The target, a bacterial mitomycin resistance protein: MPKAETAALAKVLTDIPNIGASIAQDLHSVGINTPADVAHMDPLAVFEALRTPMGHRHDLCVLDTFMAAKKFMNGGPRQPWWDFTAERKALLAKHDRR

The starting nanobody: EVQLVESGGGVVQPGGSLRLSCAASGFSISYYVMAWYRQAAGIERELIASITLNDRGDYVDSVKGRFTISRDNSENTMYLQMNSLRAEDTGLYYCARKRTVRSRPDYWGQGTLVTVSS

Modelled complex:
Amino acid sequence: MPKAETAALAKVLTDIPNIGASIAQDLHSVGINTPADVAHMDPLAVFEALRTPMGHRHDLCVLDTFMAAKKFMNGGPRQPWWDFTAERKALLAKHDRR
Amino acid sequence: EVQLVESGGGVVQPGGSLRLSCAASGFSISYYVMAWYRQAAGIERELIASITLNDRGDYVDSVKGRFTISRDNSENTMYLQMNSLRAEDTGLYYCARKRTVRSRPDYWGQGTLVTVSS
């Protein structure tokens, strides 16, 4: 129920800050099952793989959420997802130039 | 246009090994669950192995310990290493793209034939 204070205390996906039950279910659907899987995931690839029940891409803030979750699982502090919006915009600008 | 092209099939004796390749184009395999299916004569295609976005392989019991799925995202290519081949492994092997671990594939390759005979 409470979010983990550190990566070591995260035992299931929903222990990770910013990760709720709905997002955890989505992560499971593409084989991201454990907090360790989050530490190793590529946030953009995972975001691109996921779709809403209506078949649409999720809002871009979900990508921010995945970036925050990965940083937390690699030893970063608890941070809200919106701290990552600038970094996400830079990531997508770089990706679009490929 | 999405394309999946399998290669590496052939004739091999029981106990032998083969390595199949699936070259993908028109999309990045890094965004999908990818899979190998097998079809023996007169039987429906069956899922035999899948690989997740974190490169975790999952296998049906009949191939566990003998087959290894892998991929190289930089080459946009998936592989199936098949060891200790048996006569029952004979069939057409298909590369497939899946949206989720449980969904049906949305694209298939043309298949590569594997024949295990003495």

The site on the target was a partly helical surface comprising His28 to Asn33, Asp37, much of the stretch from His40 to Arg51, and His95. All structures were computer-generated, and the effects on binding were predicted from them rather than measured. Each variant was built on the best design so far, called the template, and compared with it.

The first variant combined Arg99Leu and Thr100His in the binder's CDR3. The starting design had no reliable pose, so neither original residue had assignable contacts. Predicted binding was weaker. The variant could not be placed reliably either, which left the result unexplained.

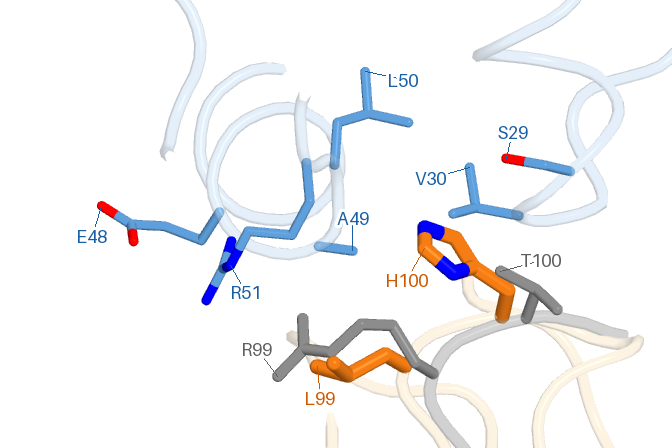
Arg99Leu and Thr100His, with old side chains in gray, new ones in orange, and target Ser29, Val30 and Glu48 to Arg51 in blue. Throughout, dashed lines are the polar contacts of just the one model drawn; the text counts only contacts that most of the models share.

Ser28Thr added a methyl group to a CDR1 residue whose contacts were likewise unknown. The swap was expected to help, and this variant became the template. The binder now had a defined pose, although its Thr28 made no lasting contact with the target. A branched side chain may have steadied the loop, but the contacts did not explain the gain.

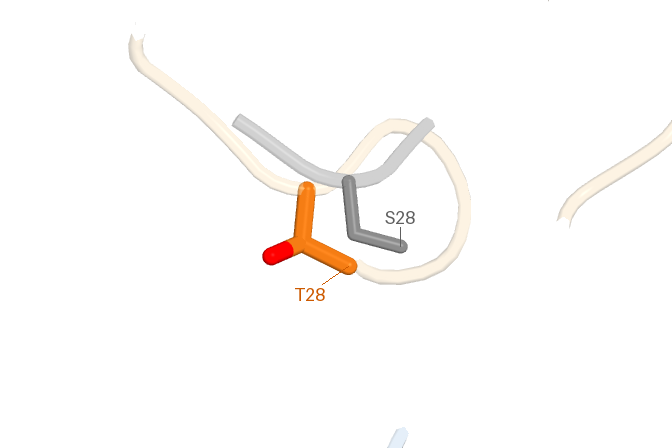
Ser28Thr, with no target residue near enough to be drawn.

Tyr31Trp enlarged a CDR1 ring that lay against target Ala45 and Glu48. Predicted affinity decreased sharply. No dependable pose remained, suggesting that the indole fitted this helix poorly or that the tyrosine hydroxyl mattered.

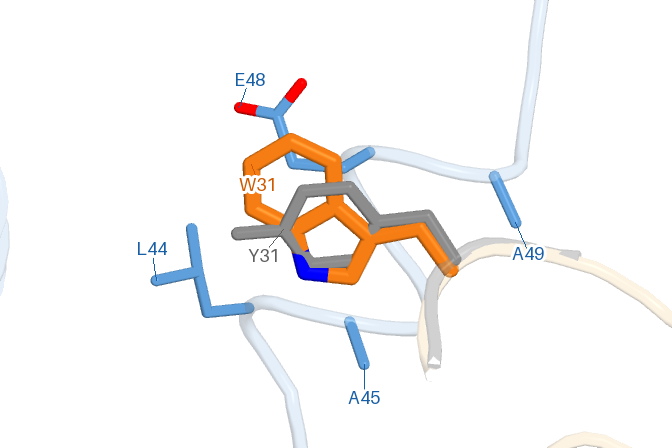
Tyr31Trp beside target Leu44, Ala45, Glu48 and Ala49.

Arg99Glu and Val101Leu came together in CDR3. Binder Arg99 sat near the like charge of target Arg51, while Val101 touched target Ser29 and Val30 and shared a backbone hydrogen bond with that serine. By the model, the variant was far less likely to bind. Reversing the charge might have relieved repulsion, yet the pose became uncertain, and neither swap could be blamed alone.

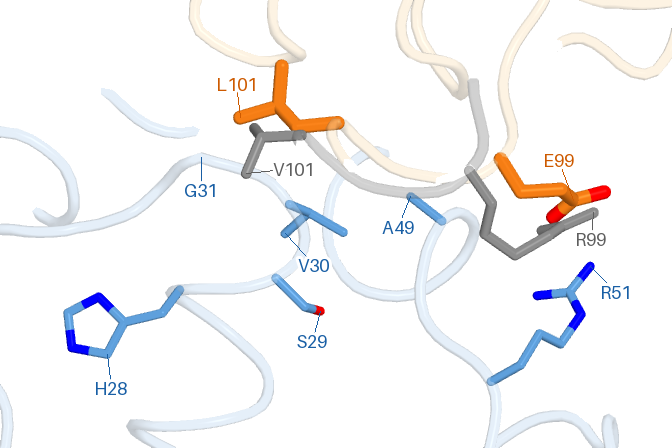
Arg99Glu and Val101Leu with target His28 to Gly31, Ala49 and Arg51.

Leu53Met changed a CDR2 residue nestled against target Val30, Val46 and Ala49. It was predicted to be strongly deleterious. The binder lost its defined placement, perhaps because the longer, more flexible methionine matched this nonpolar patch less well than branched leucine.

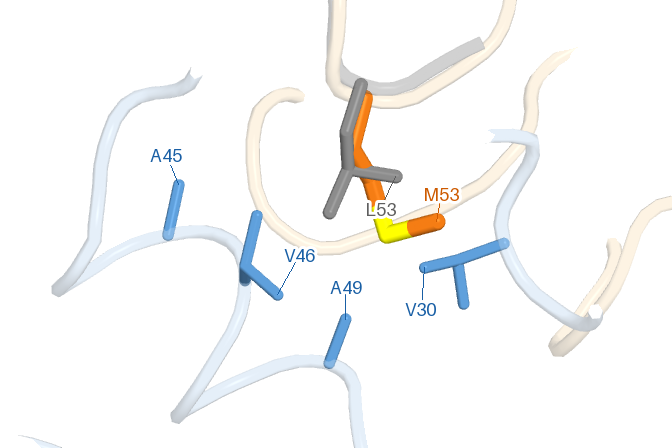
Leu53Met laid onto the template's pose, with target Val30, Ala45, Val46 and Ala49.

Leu53Tyr replaced the same leucine, on the same patch, with a phenol ring. Predicted binding was much weaker. No trustworthy contacts emerged, and either the ring's bulk or its polar hydroxyl could have been responsible.

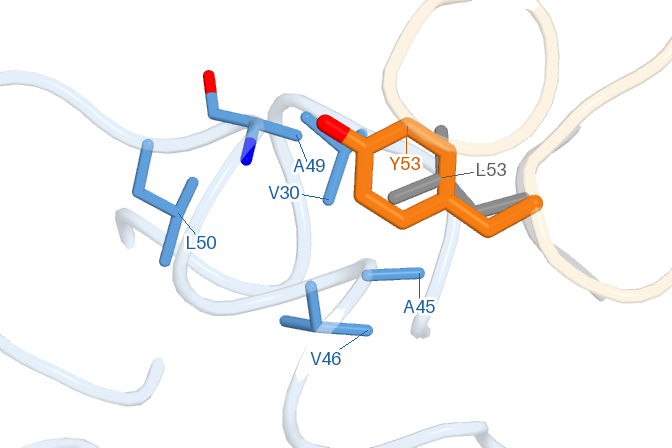
Leu53Tyr laid onto the template's pose, with target Val30, Ala45, Val46, Ala49 and Leu50.

Val101Ile lengthened the binder side chain resting on target Ser29 and Val30. This was expected to hurt. Isoleucine kept both the packing and the backbone hydrogen bond, but binder Val33 lost its contact with target Val30. The extra carbon may have nudged the neighboring surfaces apart.

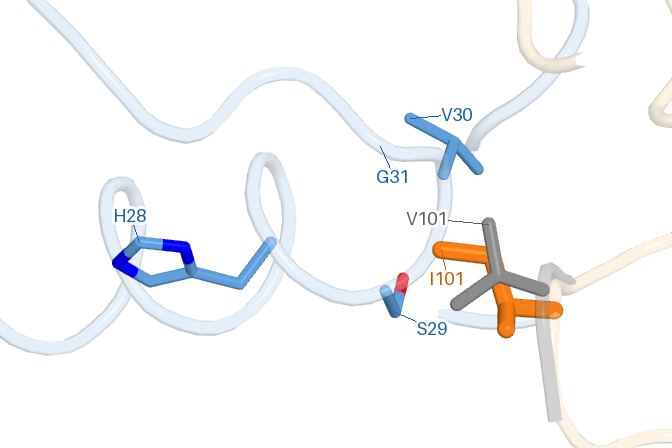
Val101Ile next to target His28, Ser29, Val30 and Gly31.

Asn54Asp was paired with Arg56Gln in CDR2. Binder Asn54 touched target Ile32 and Met41 and hydrogen-bonded to the backbone of target Asp37, whose side chain formed a salt bridge with binder Arg56. Predicted affinity fell steeply, and the pose was no longer clear. Adding a negative charge and removing a positive one beside an aspartate was plausibly unfavorable, though the two effects were not separated.

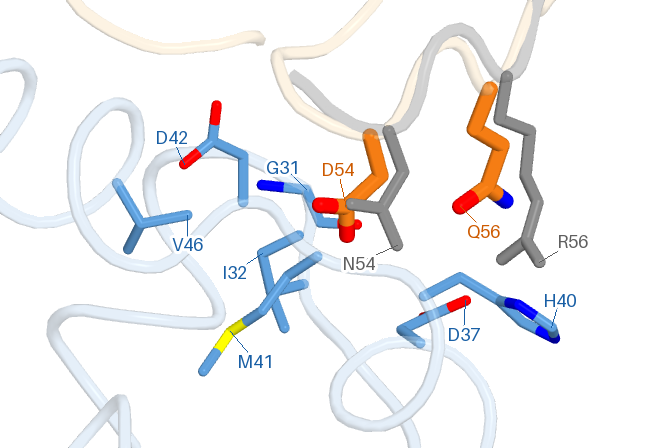
Asn54Asp and Arg56Gln laid onto the template's pose, near target Gly31, Ile32, Asp37 and Met41.

Leu53Phe put a purely nonpolar ring where leucine met target Val30, Val46 and Ala49. The model made this variant much less likely to bind and gave it no settled pose. Taken with methionine and tyrosine, this suggested that the patch needed leucine's size and shape as well as its hydrophobicity.

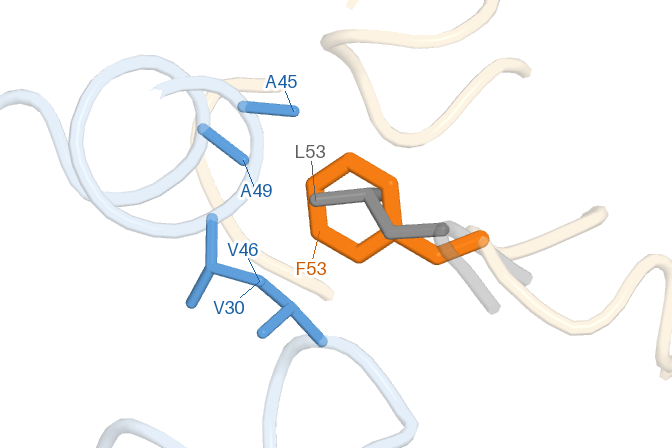
Leu53Phe with target Val30, Ala45, Val46 and Ala49.

Arg99Tyr, made alone, removed the binder's positive charge near target Arg51. The swap was expected to hurt greatly. The binder could no longer be placed with confidence, so arginine apparently contributed something that its contacts did not reveal.

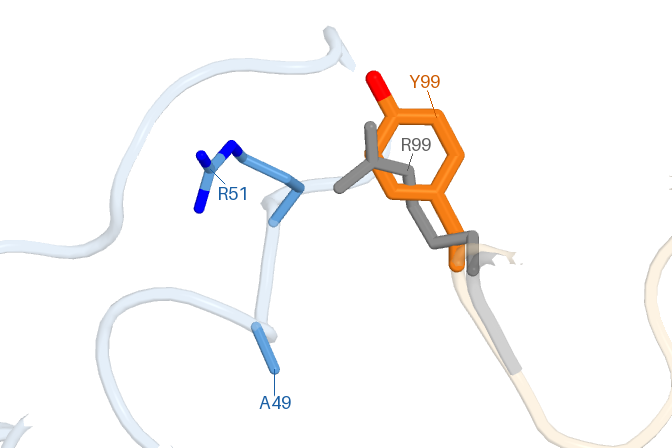
Arg99Tyr near target Ala49 and Arg51.

Ser30Leu in CDR1 was combined with Thr52Asn in CDR2. The serine only grazed target Ala45, and the threonine rested on target Gly31. Predicted binding was stronger, and both swaps entered the template. Leu30 now packed against Ala45, while Asn52 kept the Gly31 contact and added a hydrogen bond to its backbone. Either the added nonpolar contact or the new bond could have accounted for the gain. Binder Val33 again drew away from target Val30, so that loss alone probably did not explain the earlier Val101Ile result.

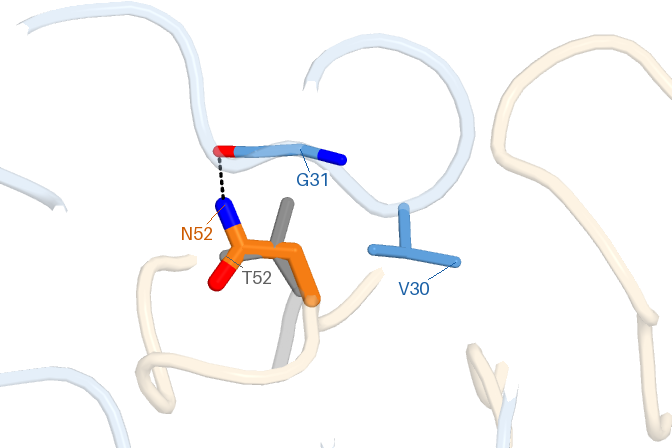
Thr52Asn beside target Val30 and Gly31.

Asn54Val removed the binder amide that lay against target Ile32 and Met41 and bonded to the Asp37 backbone. It was predicted to be beneficial and was carried forward. Valine gave up the hydrogen bond but packed against Ile32, Asp37 and Met41. A compact nonpolar group probably suited the isoleucine and methionine better, since an amide pays a price for shedding water.

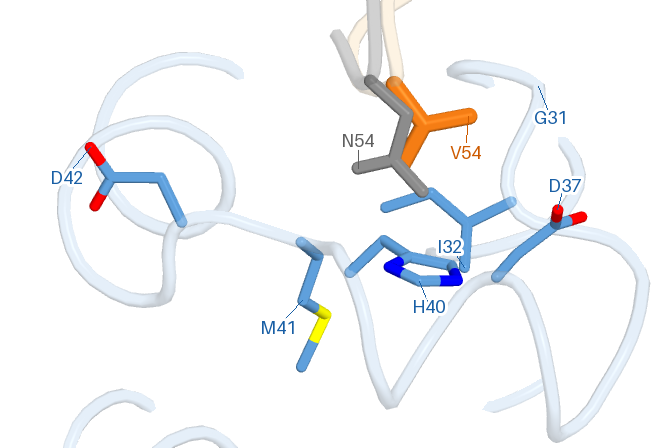
Asn54Val among target Gly31, Ile32, Asp37, His40, Met41 and Asp42.

Asn52Tyr replaced the binder side chain that touched and hydrogen-bonded to target Gly31. Predicted affinity decreased greatly. Tyrosine still touched the glycine, but the bond was gone. Elsewhere, binder Tyr31 lost a hydrogen bond to target His95, and binder Leu53 lost both its backbone bond with target Val30 and its packing on Ala45. The large ring seemed to have shifted the wider interface.

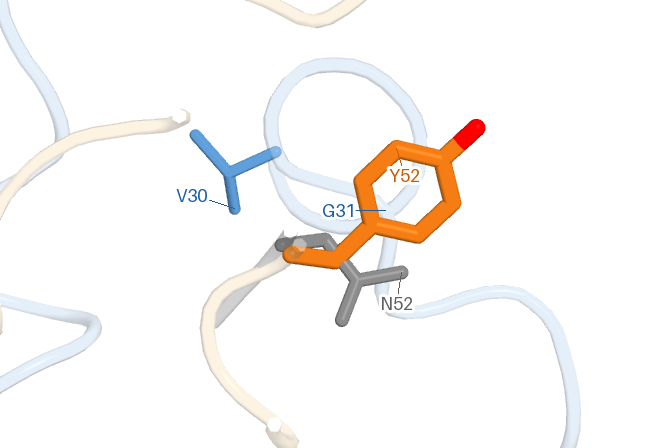
Asn52Tyr with target Val30 and Gly31.

Tyr31Leu removed the binder ring that lay on target Ala45 and Glu48 and hydrogen-bonded to His95. The swap was predicted to be highly deleterious. Leucine preserved the packing but not the bond. Together with the tryptophan result, this suggested that tyrosine's reach and hydroxyl were hard to replace.

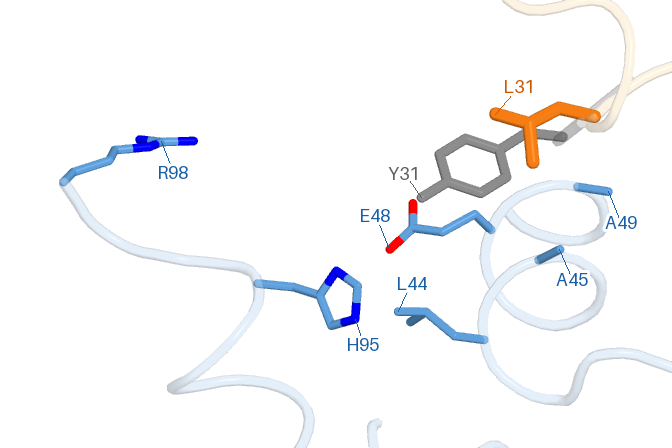
Tyr31Leu with target Leu44, Ala45, Glu48, Ala49, His95 and Arg98.

Val33Trp in CDR1 accompanied Asn52Ser in CDR2. The valine only brushed target Val30, while the asparagine sat on target Gly31 and bonded to its backbone. Binding became far less likely, by the model, and no clear pose remained. Tryptophan may have crowded the interface, or serine may have been too short to keep the bond.

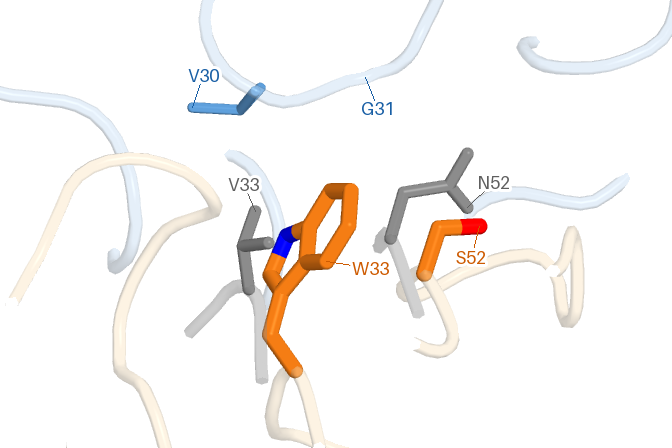
Val33Trp and Asn52Ser near target Val30 and Gly31.

Val101Ser put a small polar residue where valine touched target Ser29 and Val30 and paired with the Ser29 backbone. Predicted binding was far weaker. The pose was uncertain even though serine offers the same backbone groups, so valine's packing may have held that bond in position.

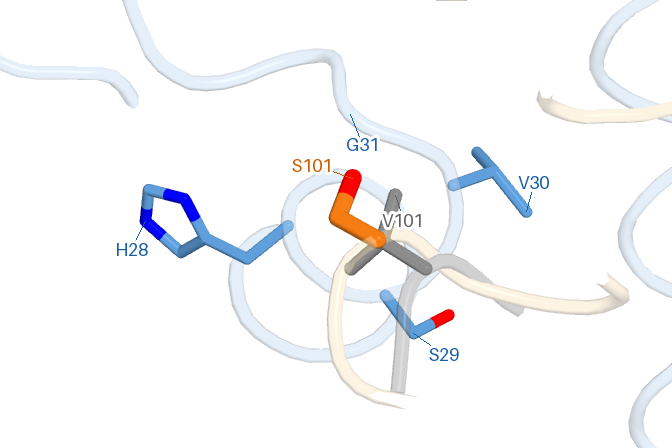
Val101Ser beside target His28, Ser29, Val30 and Gly31.

The best design overall was the template carrying Ser28Thr, Ser30Leu, Thr52Asn and Asn54Val: EVQLVESGGGVVQPGGSLRLSCAASGFTILYYVMAWYRQAAGIERELIASINLVDRGDYVDSVKGRFTISRDNSENTMYLQMNSLRAEDTGLYYCARKRTVRSRPDYWGQGTLVTVSS

Its predicted binding was far stronger than that of the starting design, and its interface was modelled with moderate confidence.

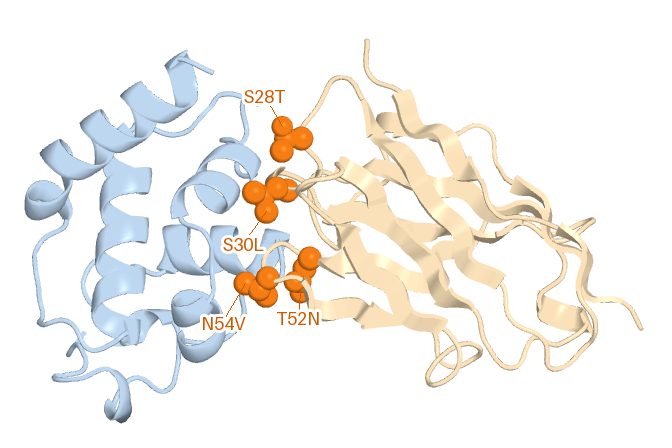
The whole final complex, with the target in pale blue, the binder in pale orange, and side chains that differ from the start as orange spheres.

Against this target, the predictions favored closely fitted nonpolar side chains alongside hydrogen bonds to the backbone of target Ser29, Val30 and Gly31. In CDR2, that meant Asn52 bonding to target Gly31, Leu53 on target Val30, Ala45 and Ala49, a compact Val54 against target Ile32 and Met41, and a positive Arg56 reaching target Asp37 and Gly31. In CDR1, they favored Tyr31 spanning target Ala45, Glu48 and His95, and Thr28 despite its lack of steady contact. Leu30 added packing on target Ala45, though its predicted benefit was never separated from that of Asn52. In CDR3, Thr100 and Val101 covered target Ser29, with valine preferred over both larger and more polar residues, and Arg99 was best retained despite nearby target Arg51. The predictions disfavored rings or methionine at binder position 53, tyrosine at 52, tryptophan or leucine at 31, and the paired swaps that made CDR2 more negative beside target Asp37.